# Recognition of a DUF1653 domain by an antibody Fv

A lysine on a loop of the target, a DUF1653 domain-containing protein, meets acidic and aromatic side chains from the heavy chain of a designed antibody Fv. Nearby, the light chain lies along an exposed strand edge. All structures and binding effects described here are inferred by computation, not observed.

Target sequence: MIKIGKYQHFKGNYYEVLYLAKHSETEELLVVYRCEKDGSIWVRPFEMFFQKVMHNGELKDRFKYIS

Starting Fv: VH: EVQLVESGGGLIQPGGSLRLSCAASGLTVSSHDMHWVRQAPGKGLEWVSVLYENGITYYADSVKGRFTISRNNSKNTLYLQMNSLRAEDTAIYYCAREGHFGLASWGQGTLVTVSS VL: DIQMTQSPSSVSASVGDRVTITCRASQGIDNDLAWYQQKPGKAPQLLIYANKFLQSGVPPRFSGSGSGTDFTLTITSLQPEDFASYYCQQSFDVTAWTFGGGTKVEIK

Predicted starting complex, target first:
Amino acid sequence: MIKIGKYQHFKGNYYEVLYLAKHSETEELLVVYRCEKDGSIWVRPFEMFFQKVMHNGELKDRFKYIS
Amino acid sequence: EVQLVESGGGLIQPGGSLRLSCAASGLTVSSHDMHWVRQAPGKGLEWVSVLYENGITYYADSVKGRFTISRNNSKNTLYLQMNSLRAEDTAIYYCAREGHFGLASWGQGTLVTVSS
Amino acid sequence: DIQMTQSPSSVSASVGDRVTITCRASQGIDNDLAWYQQKPGKAPQLLIYANKFLQSGVPPRFSGSGSGTDFTLTITSLQPEDFASYYCQQSFDVTAWTFGGGTKVEIK
Repeated sequence: MIKIGKYQHFKGNYYEVLYLAKHSETEELLVVYRCEKDGSIWVRPFEMFFQKVMHNGELKDRFKYIS
Repeated sequence: EVQLVESGGGLIQPGGSLRLSCAASGLTVSSHDMHWVRQAPGKGLEWVSVLYENGITYYADSVKGRFTISRNNSKNTLYLQMNSLRAEDTAIYYCAREGHFGLASWGQGTLVTVSS
Repeated sequence: DIQMTQSPSSVSASVGDRVTITCRASQGIDNDLAWYQQKPGKAPQLLIYANKFLQSGVPPRFSGSGSGTDFTLTITSLQPEDFASYYCQQSFDVTAWTFGGGTKVEIK
């Protein structure tokens, strides 16, 4: 269902998806990912991670799986 | 504690130029997507510009070609260079940090008045 | 640009009232909507991000609902500190963010 590994953000930066997690109180699915540039760890809702966004009039993946 | 402190506002004639500064503490400007938002007296909020952490910039149509967003990483400071100022540019200008989900941190603003 | 139409422009209410504010986008924006509160003379503060998530420190009487083009901010049991202006904002177009026109919540 979800591919763990390297993704490219629409602005060009690279991230590594590490885990899927559940919020303990709401049970919402969250994506845990690492910024390759500085090693920082981030979390965001699953639906937002895998959505498309509008960029210069085109729909693009917010994060596109690379490997 | 994150703080953003704007400065450089003032009174200027139409056609003039000003550079606004936003000094940051508690965050590294170059590691975040940084925005300018303005608010004309008695009016609503208007998005002005973004500087993405990777250096890419975008501008509202109303300021494109006249305003330039930039940063100085060694001073941890965001800038807005405003050229060819018009009366409709009169506003409080806020700098803000994007937290991936919206503008999570704001400065208190600096007033720019463009009047002859 | 994506137009954000906010209504009403103002509402008079009493402490304890339920207040609803609507925001309509000119095209679908998924859930890429934020709500901000601004008190007179102060900078705006983020209330709700991604339509439904409360920013840290925001009390649970605030909630966001809707999706796509039609969104609602609800304040249950209005408190004295909630008299302020409220703005919606879309981040779906990552090259051109836009705000709604604002709603002023006033004491009745």

Numbering is sequential along each chain. Binder residues are labelled heavy-chain or light-chain, and the lysine is target K11. Each step mutates the parent sequence, the best design so far, and is judged against it.

## Step 1: heavy-chain F101W and light-chain D30T

Heavy-chain F101, in CDR-H3, rests against target R44, P45 and M48, while light-chain D30 hydrogen-bonds to target Q51. With F101W and D30T, predicted binding is essentially unchanged, and the parent sequence stays. Threonine keeps the hydrogen bond, but tryptophan only grazes target V43, so the larger ring apparently finds little extra surface.

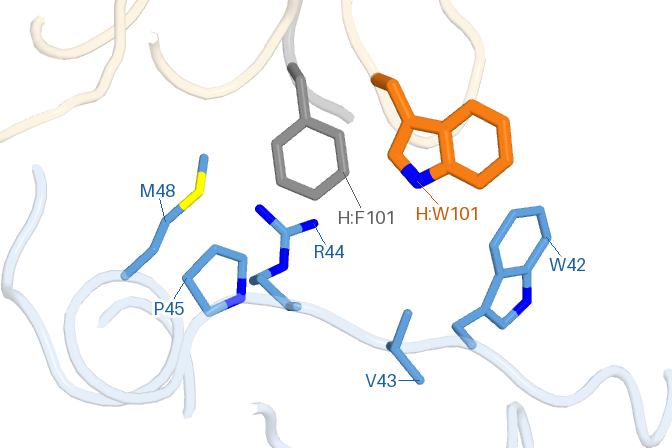
Heavy-chain F101W near target V43, R44, P45 and M48, with the old side chain gray, the new one orange and target residues blue. Here and below, any dashes link polar atoms that lie close in one sampled model; the text follows the consensus of the predictions, so the two can differ.

## Step 2: heavy-chain D33P and light-chain F53I

Heavy-chain D33 forms a salt bridge with target K11, and light-chain F53 covers target E28 and P45. On mutation to proline and isoleucine, the modelled interface deteriorates sharply, and the pair is discarded. No reliable pose emerges. Losing either the charge or the flat ring could be responsible.

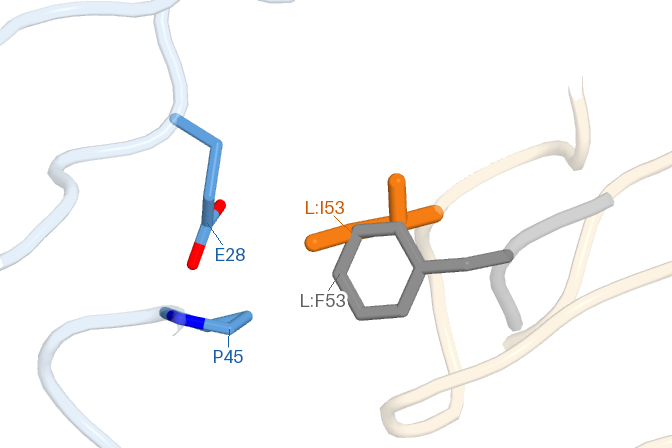
Light-chain F53I beside target E28 and P45.

## Step 3: light-chain D32I and V94N

Light-chain D32 makes polar contacts with target Q51 and R62. Light-chain V94 nestles among target F10, V53 and H55, its backbone bonded to that of target M54. Predicted binding is greatly reduced by D32I with V94N, and neither is kept. The docking is uncertain, but each mutation plausibly mismatches its surroundings: a hydrocarbon among polar groups, an amide against a largely nonpolar patch.

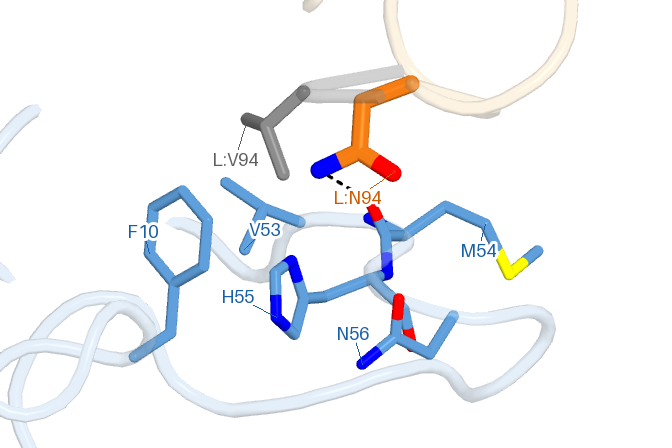
Light-chain V94N with target F10, V53, M54 and H55.

## Step 4: heavy-chain E53T and light-chain F53S

Heavy-chain E53 pairs with target K11 and K37 and hydrogen-bonds to target N13. It becomes threonine, while serine replaces light-chain F53 over target E28 and P45. Predicted binding is reduced, so the parent sequence stands. The model cannot place this variant with confidence; the shorter side chains probably sacrifice both charge pairing and packing.

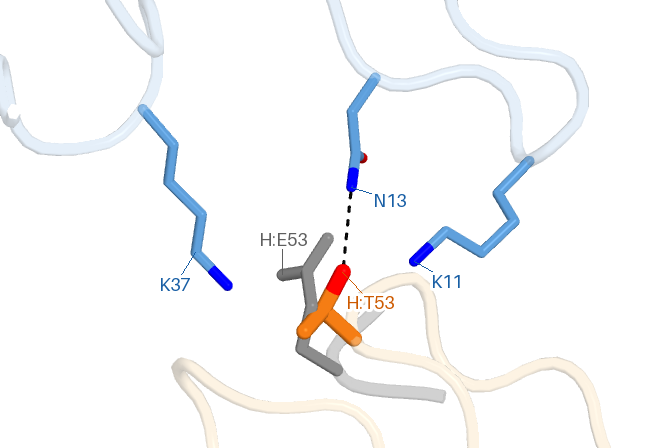
Heavy-chain E53T near target K11, N13 and K37.

## Step 5: light-chain D93L

Light-chain D93, in CDR-L3, lies against target M54. With leucine here, the modelled interface deteriorates severely, and the mutation is dropped. No dependable pose results, although leucine would seem a natural partner for methionine. Aspartate may support the loop's shape, which its target contact would not reveal.

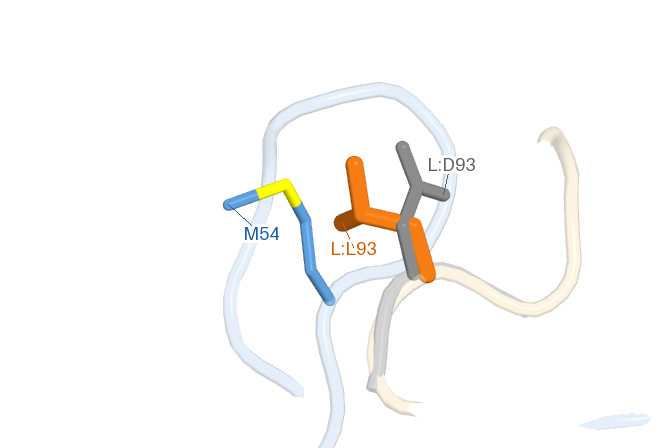
Light-chain D93L beside target M54, with the variant laid onto the parent's pose.

## Step 6: heavy-chain Y52W and light-chain N31T

Heavy-chain Y52 leans on target K11, whereas light-chain N31 has no persistent partner. With Y52W and N31T, the modelled interface improves, and this becomes the parent sequence. Tryptophan spans target F10 as well as K11, and threonine hydrogen-bonds to target Q51, replacing bonds from light-chain D30 and D32. Heavy-chain E98 also pairs with target K11. Broader aromatic cover and the new hydrogen bond may both help, but their shares cannot be separated.

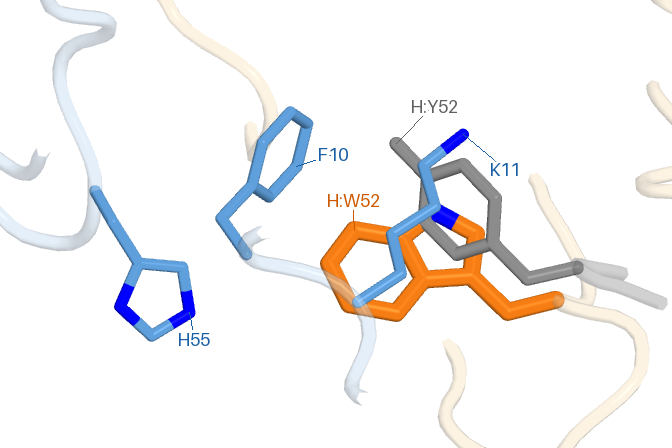
Heavy-chain Y52W with target F10, K11 and H55.

## Step 7: light-chain D30H and V94N

Light-chain D30 now rests against target Q51, and light-chain V94 still touches target F10, V53 and H55. Substituting histidine and asparagine leaves predicted binding reduced, so both are rejected. Histidine retains the Q51 contact. Asparagine adds hydrogen bonds to target H55 and the M54 backbone but loses V53, suggesting that polar bonds may not repay lost nonpolar fit. Light-chain T31 also loses its bond to target Q51.

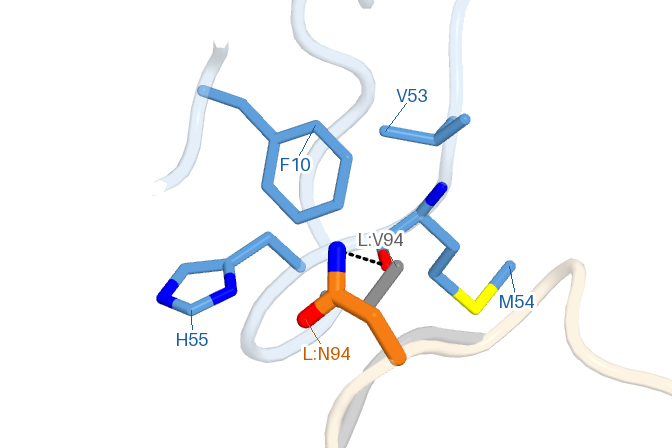
Light-chain V94N among target F10, V53, M54 and H55.

## Step 8: heavy-chain Y58H and F101I

Heavy-chain Y58 hydrogen-bonds to target H55, and heavy-chain F101 contacts target R44 and M48. The modelled interface deteriorates with Y58H and F101I, and the parent sequence is retained. Histidine scarcely reaches H55, while isoleucine keeps only M48. Both replacements seem too short to maintain the original contacts.

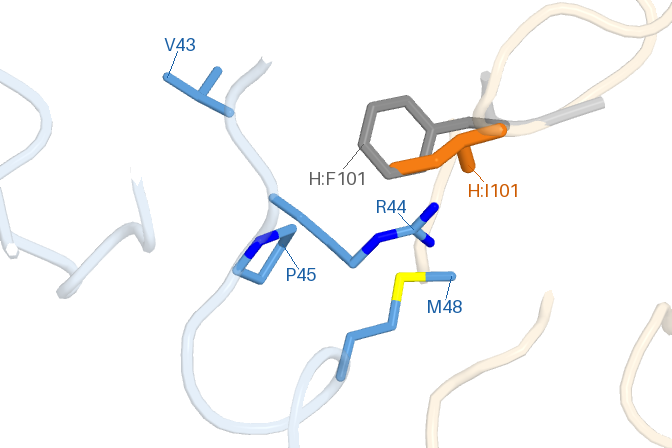
Heavy-chain F101I near target R44, P45 and M48.

## Step 9: light-chain D32N and D93P

Light-chain D32 forms a salt bridge with target R62, and light-chain D93 adjoins target M54. When they become asparagine and proline, predicted binding is reduced, and the pair is set aside. Asparagine hydrogen-bonds to R62 and the backbone of target K52, but proline nearly loses M54, and several heavy-chain contacts with target K11 disappear. Proline may distort CDR-L3, though this step alone cannot assign the cost.

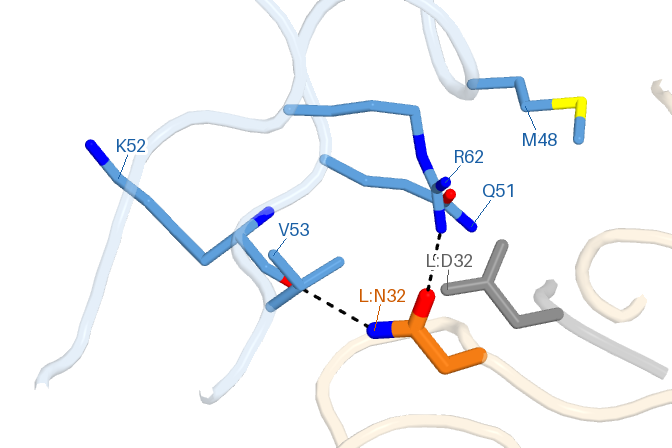
Light-chain D32N with target Q51, K52 and R62.

## Step 10: heavy-chain H100V and light-chain D93S

Heavy-chain H100 touches target Y33 and W42 and hydrogen-bonds to target Y33 and R44. It changes to valine, and light-chain D93, beside target M54, to serine. The modelled interface deteriorates, so neither is carried forward. Valine retains only W42, having no polar group for the hydrogen bonds, and serine hardly meets M54. Either loss could matter.

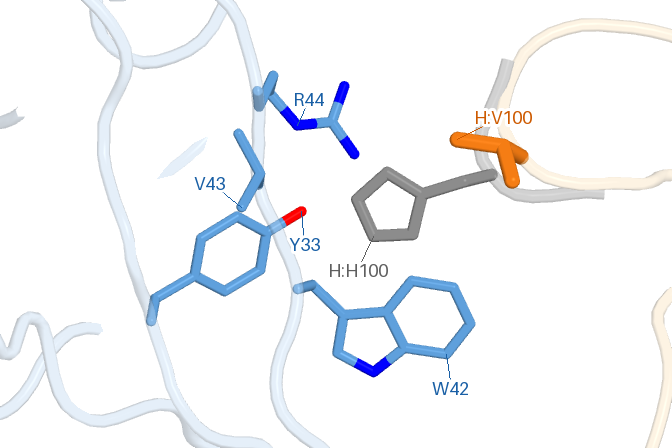
Heavy-chain H100V near target Y33, W42 and R44.

## Step 11: heavy-chain D33L and Y58F

Heavy-chain D33 pairs with target K11, and heavy-chain Y58 bonds to target H55. Under D33L and Y58F, predicted binding is strongly reduced, and the parent sequence remains. There is no trustworthy pose to inspect. The mutations remove a carboxylate and a hydroxyl, presumably leaving polar target groups less well partnered.

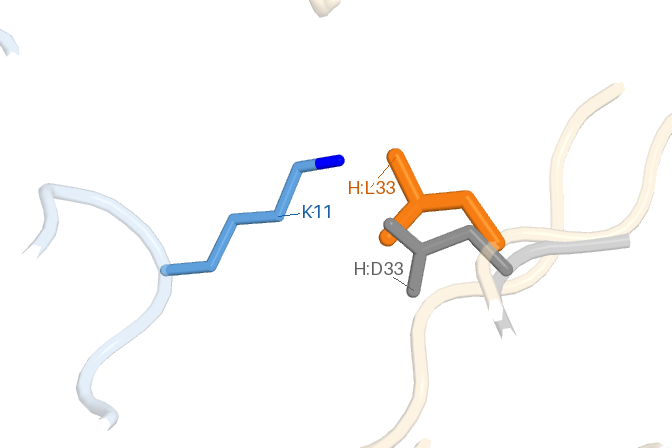
Heavy-chain D33L beside target K11, with the variant laid onto the parent's pose.

## Step 12: light-chain V94L

Light-chain V94, set among target F10, V53 and H55, is lengthened to leucine. The modelled interface deteriorates markedly, and valine stays. Leucine keeps the same partners and the backbone bond to target M54; only neighbouring light-chain T95 loses its contact with H55. The contacts hardly explain so large an effect. Valine's β-branching, absent from both leucine and asparagine, may favor the extended backbone needed here.

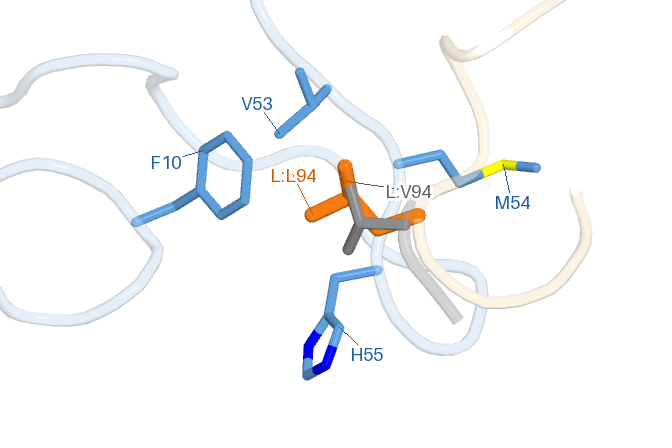
Light-chain V94L among target F10, V53, M54 and H55.

## Step 13: light-chain F92W

Light-chain F92 lies across target V53, M54 and L59 and shares a backbone hydrogen bond with M54. Predicted binding is reduced with tryptophan, which is not adopted. These contacts all survive, although light-chain I2 loses touch with target M54. The cause is unclear; the larger ring may crowd its neighbours.

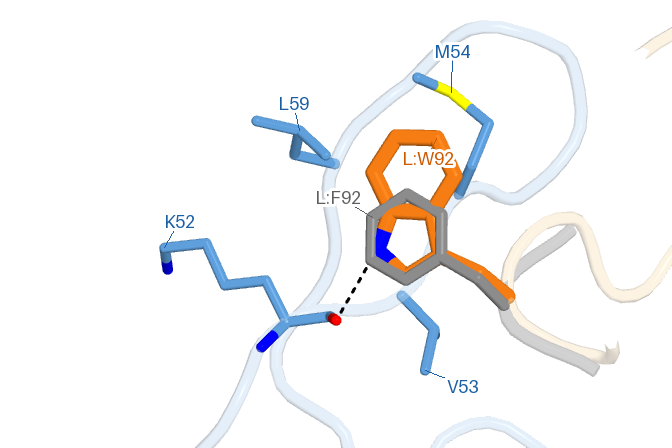
Light-chain F92W against target V53, M54 and L59.

## Step 14: heavy-chain A104D and light-chain F53Y

Heavy-chain A104 makes no lasting target contact, while light-chain F53 covers target E28 and P45. With A104D and F53Y, predicted binding is improved, and both enter the parent sequence. Tyrosine preserves the packing and adds a hydrogen bond to E28, which loses its salt bridge with light-chain K52. The hydroxyl is a plausible source of the gain, but the aspartate, still without a target partner, could act indirectly.

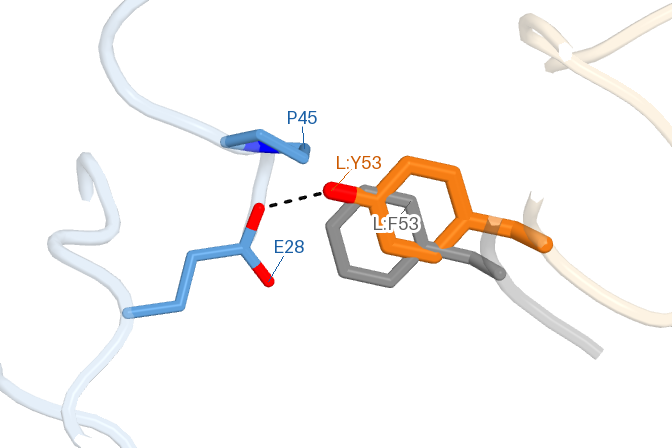
Light-chain F53Y beside target E28 and P45.

## Step 15: heavy-chain E53H and Y58T

Heavy-chain E53 pairs with target K37, and heavy-chain Y58 bonds to target H55. With histidine and threonine in their places, the modelled interface deteriorates, and the pair is abandoned. Histidine merely brushes target K11 and N13, while threonine has no consistent partner. The lost salt bridge and hydrogen bond are likely reasons.

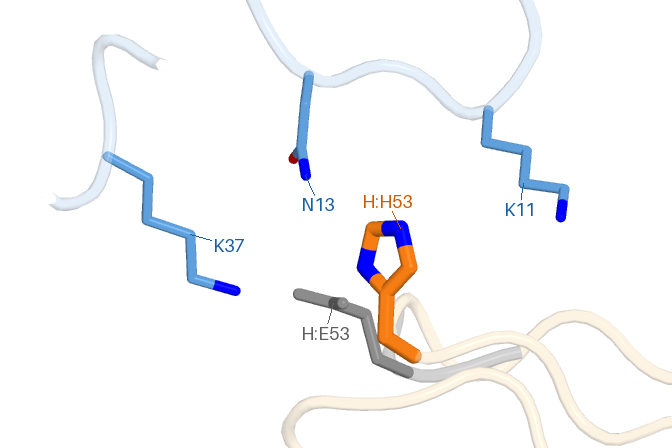
Heavy-chain E53H near target K11, N13 and K37.

## Step 16: light-chain D32N

Light-chain D32, salt-bridged to target R62, becomes asparagine, this time alone. The modelled interface improves, giving a new parent sequence. The amide hydrogen-bonds to both R62 and the target K52 backbone, and light-chain D30 and T31 gain bonds to target K52 and Q51. Because an amide can donate as well as accept, it may organize this network better than a carboxylate does. The target K11 contacts lost in step 9 are lost here too, which points to D93P as the liability there, although the parents differ.

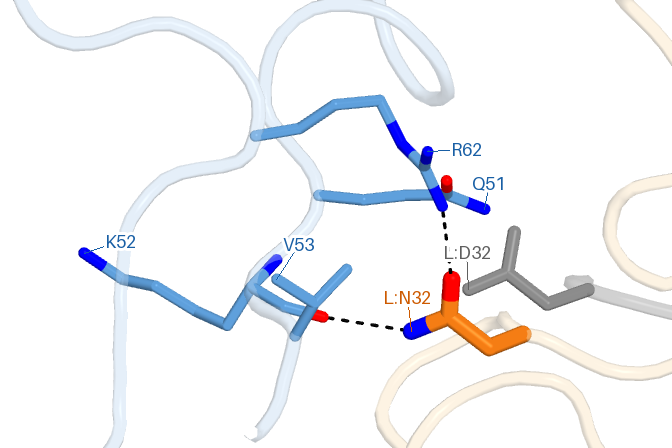
Light-chain D32N with target Q51, K52, V53 and R62.

## Step 17: heavy-chain H100Q and light-chain Y53W

In the current model, heavy-chain H100 contacts target W42, while light-chain Y53 covers target E28 and P45 and hydrogen-bonds to target E47. After H100Q and Y53W, predicted binding is about the same, so the parent sequence is kept. Glutamine trades W42 for contact with target R44 and bonds to target Y33 and the V43 backbone. Tryptophan keeps the packing but loses the E47 bond. Gains and losses may cancel.

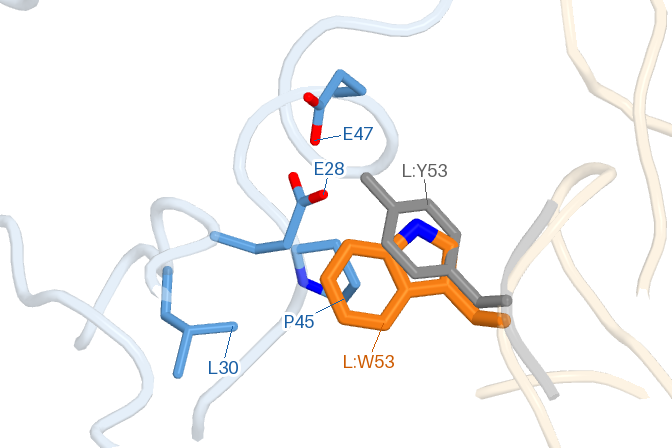
Light-chain Y53W near target E28, P45 and E47.

## What the target asks of a binder

The best design comes from step 16 and carries heavy-chain Y52W and A104D with light-chain N31T, D32N and F53Y. Its predicted binding is greatly improved over the start, and its interface is modelled with confidence.

Final Fv: VH: EVQLVESGGGLIQPGGSLRLSCAASGLTVSSHDMHWVRQAPGKGLEWVSVLWENGITYYADSVKGRFTISRNNSKNTLYLQMNSLRAEDTAIYYCAREGHFGLDSWGQGTLVTVSS VL: DIQMTQSPSSVSASVGDRVTITCRASQGIDTNLAWYQQKPGKAPQLLIYANKYLQSGVPPRFSGSGSGTDFTLTITSLQPEDFASYYCQQSFDVTAWTFGGGTKVEIK

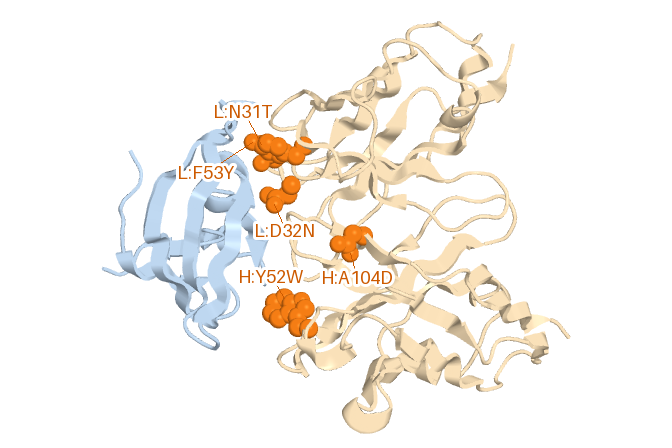
The final complex, with the target pale blue, the binder pale orange and side chains that differ from the start as orange spheres.

Along the strand bearing target V53 and M54, the predictions favor light-chain F92, D93 and V94, with backbone hydrogen bonds flanking the aspartate. Single mutations give the clearest warning here: extra bulk or hydrophobicity reduces predicted binding at all three positions, even when contacts appear intact.

Near target Q51, K52 and R62, they favor small polar side chains, particularly asparagine at light-chain 32, accompanied by threonine at 31. Over target E28 and P45, they favor an aromatic ring at light-chain 53, with tyrosine able to reach a nearby glutamate.

The heavy-chain preferences rest on paired mutations and are less certain. They are acids at 33 and 53 for target K11 and K37, tryptophan at 52 over target F10 and K11, and tyrosine at 58 for target H55. Beside target W42, R44 and M48, the models favor histidine or glutamine at heavy-chain 100 and an aromatic at 101. The changes to avoid are removing those heavy-chain acids, shrinking the aromatic contacts and disturbing CDR-L3.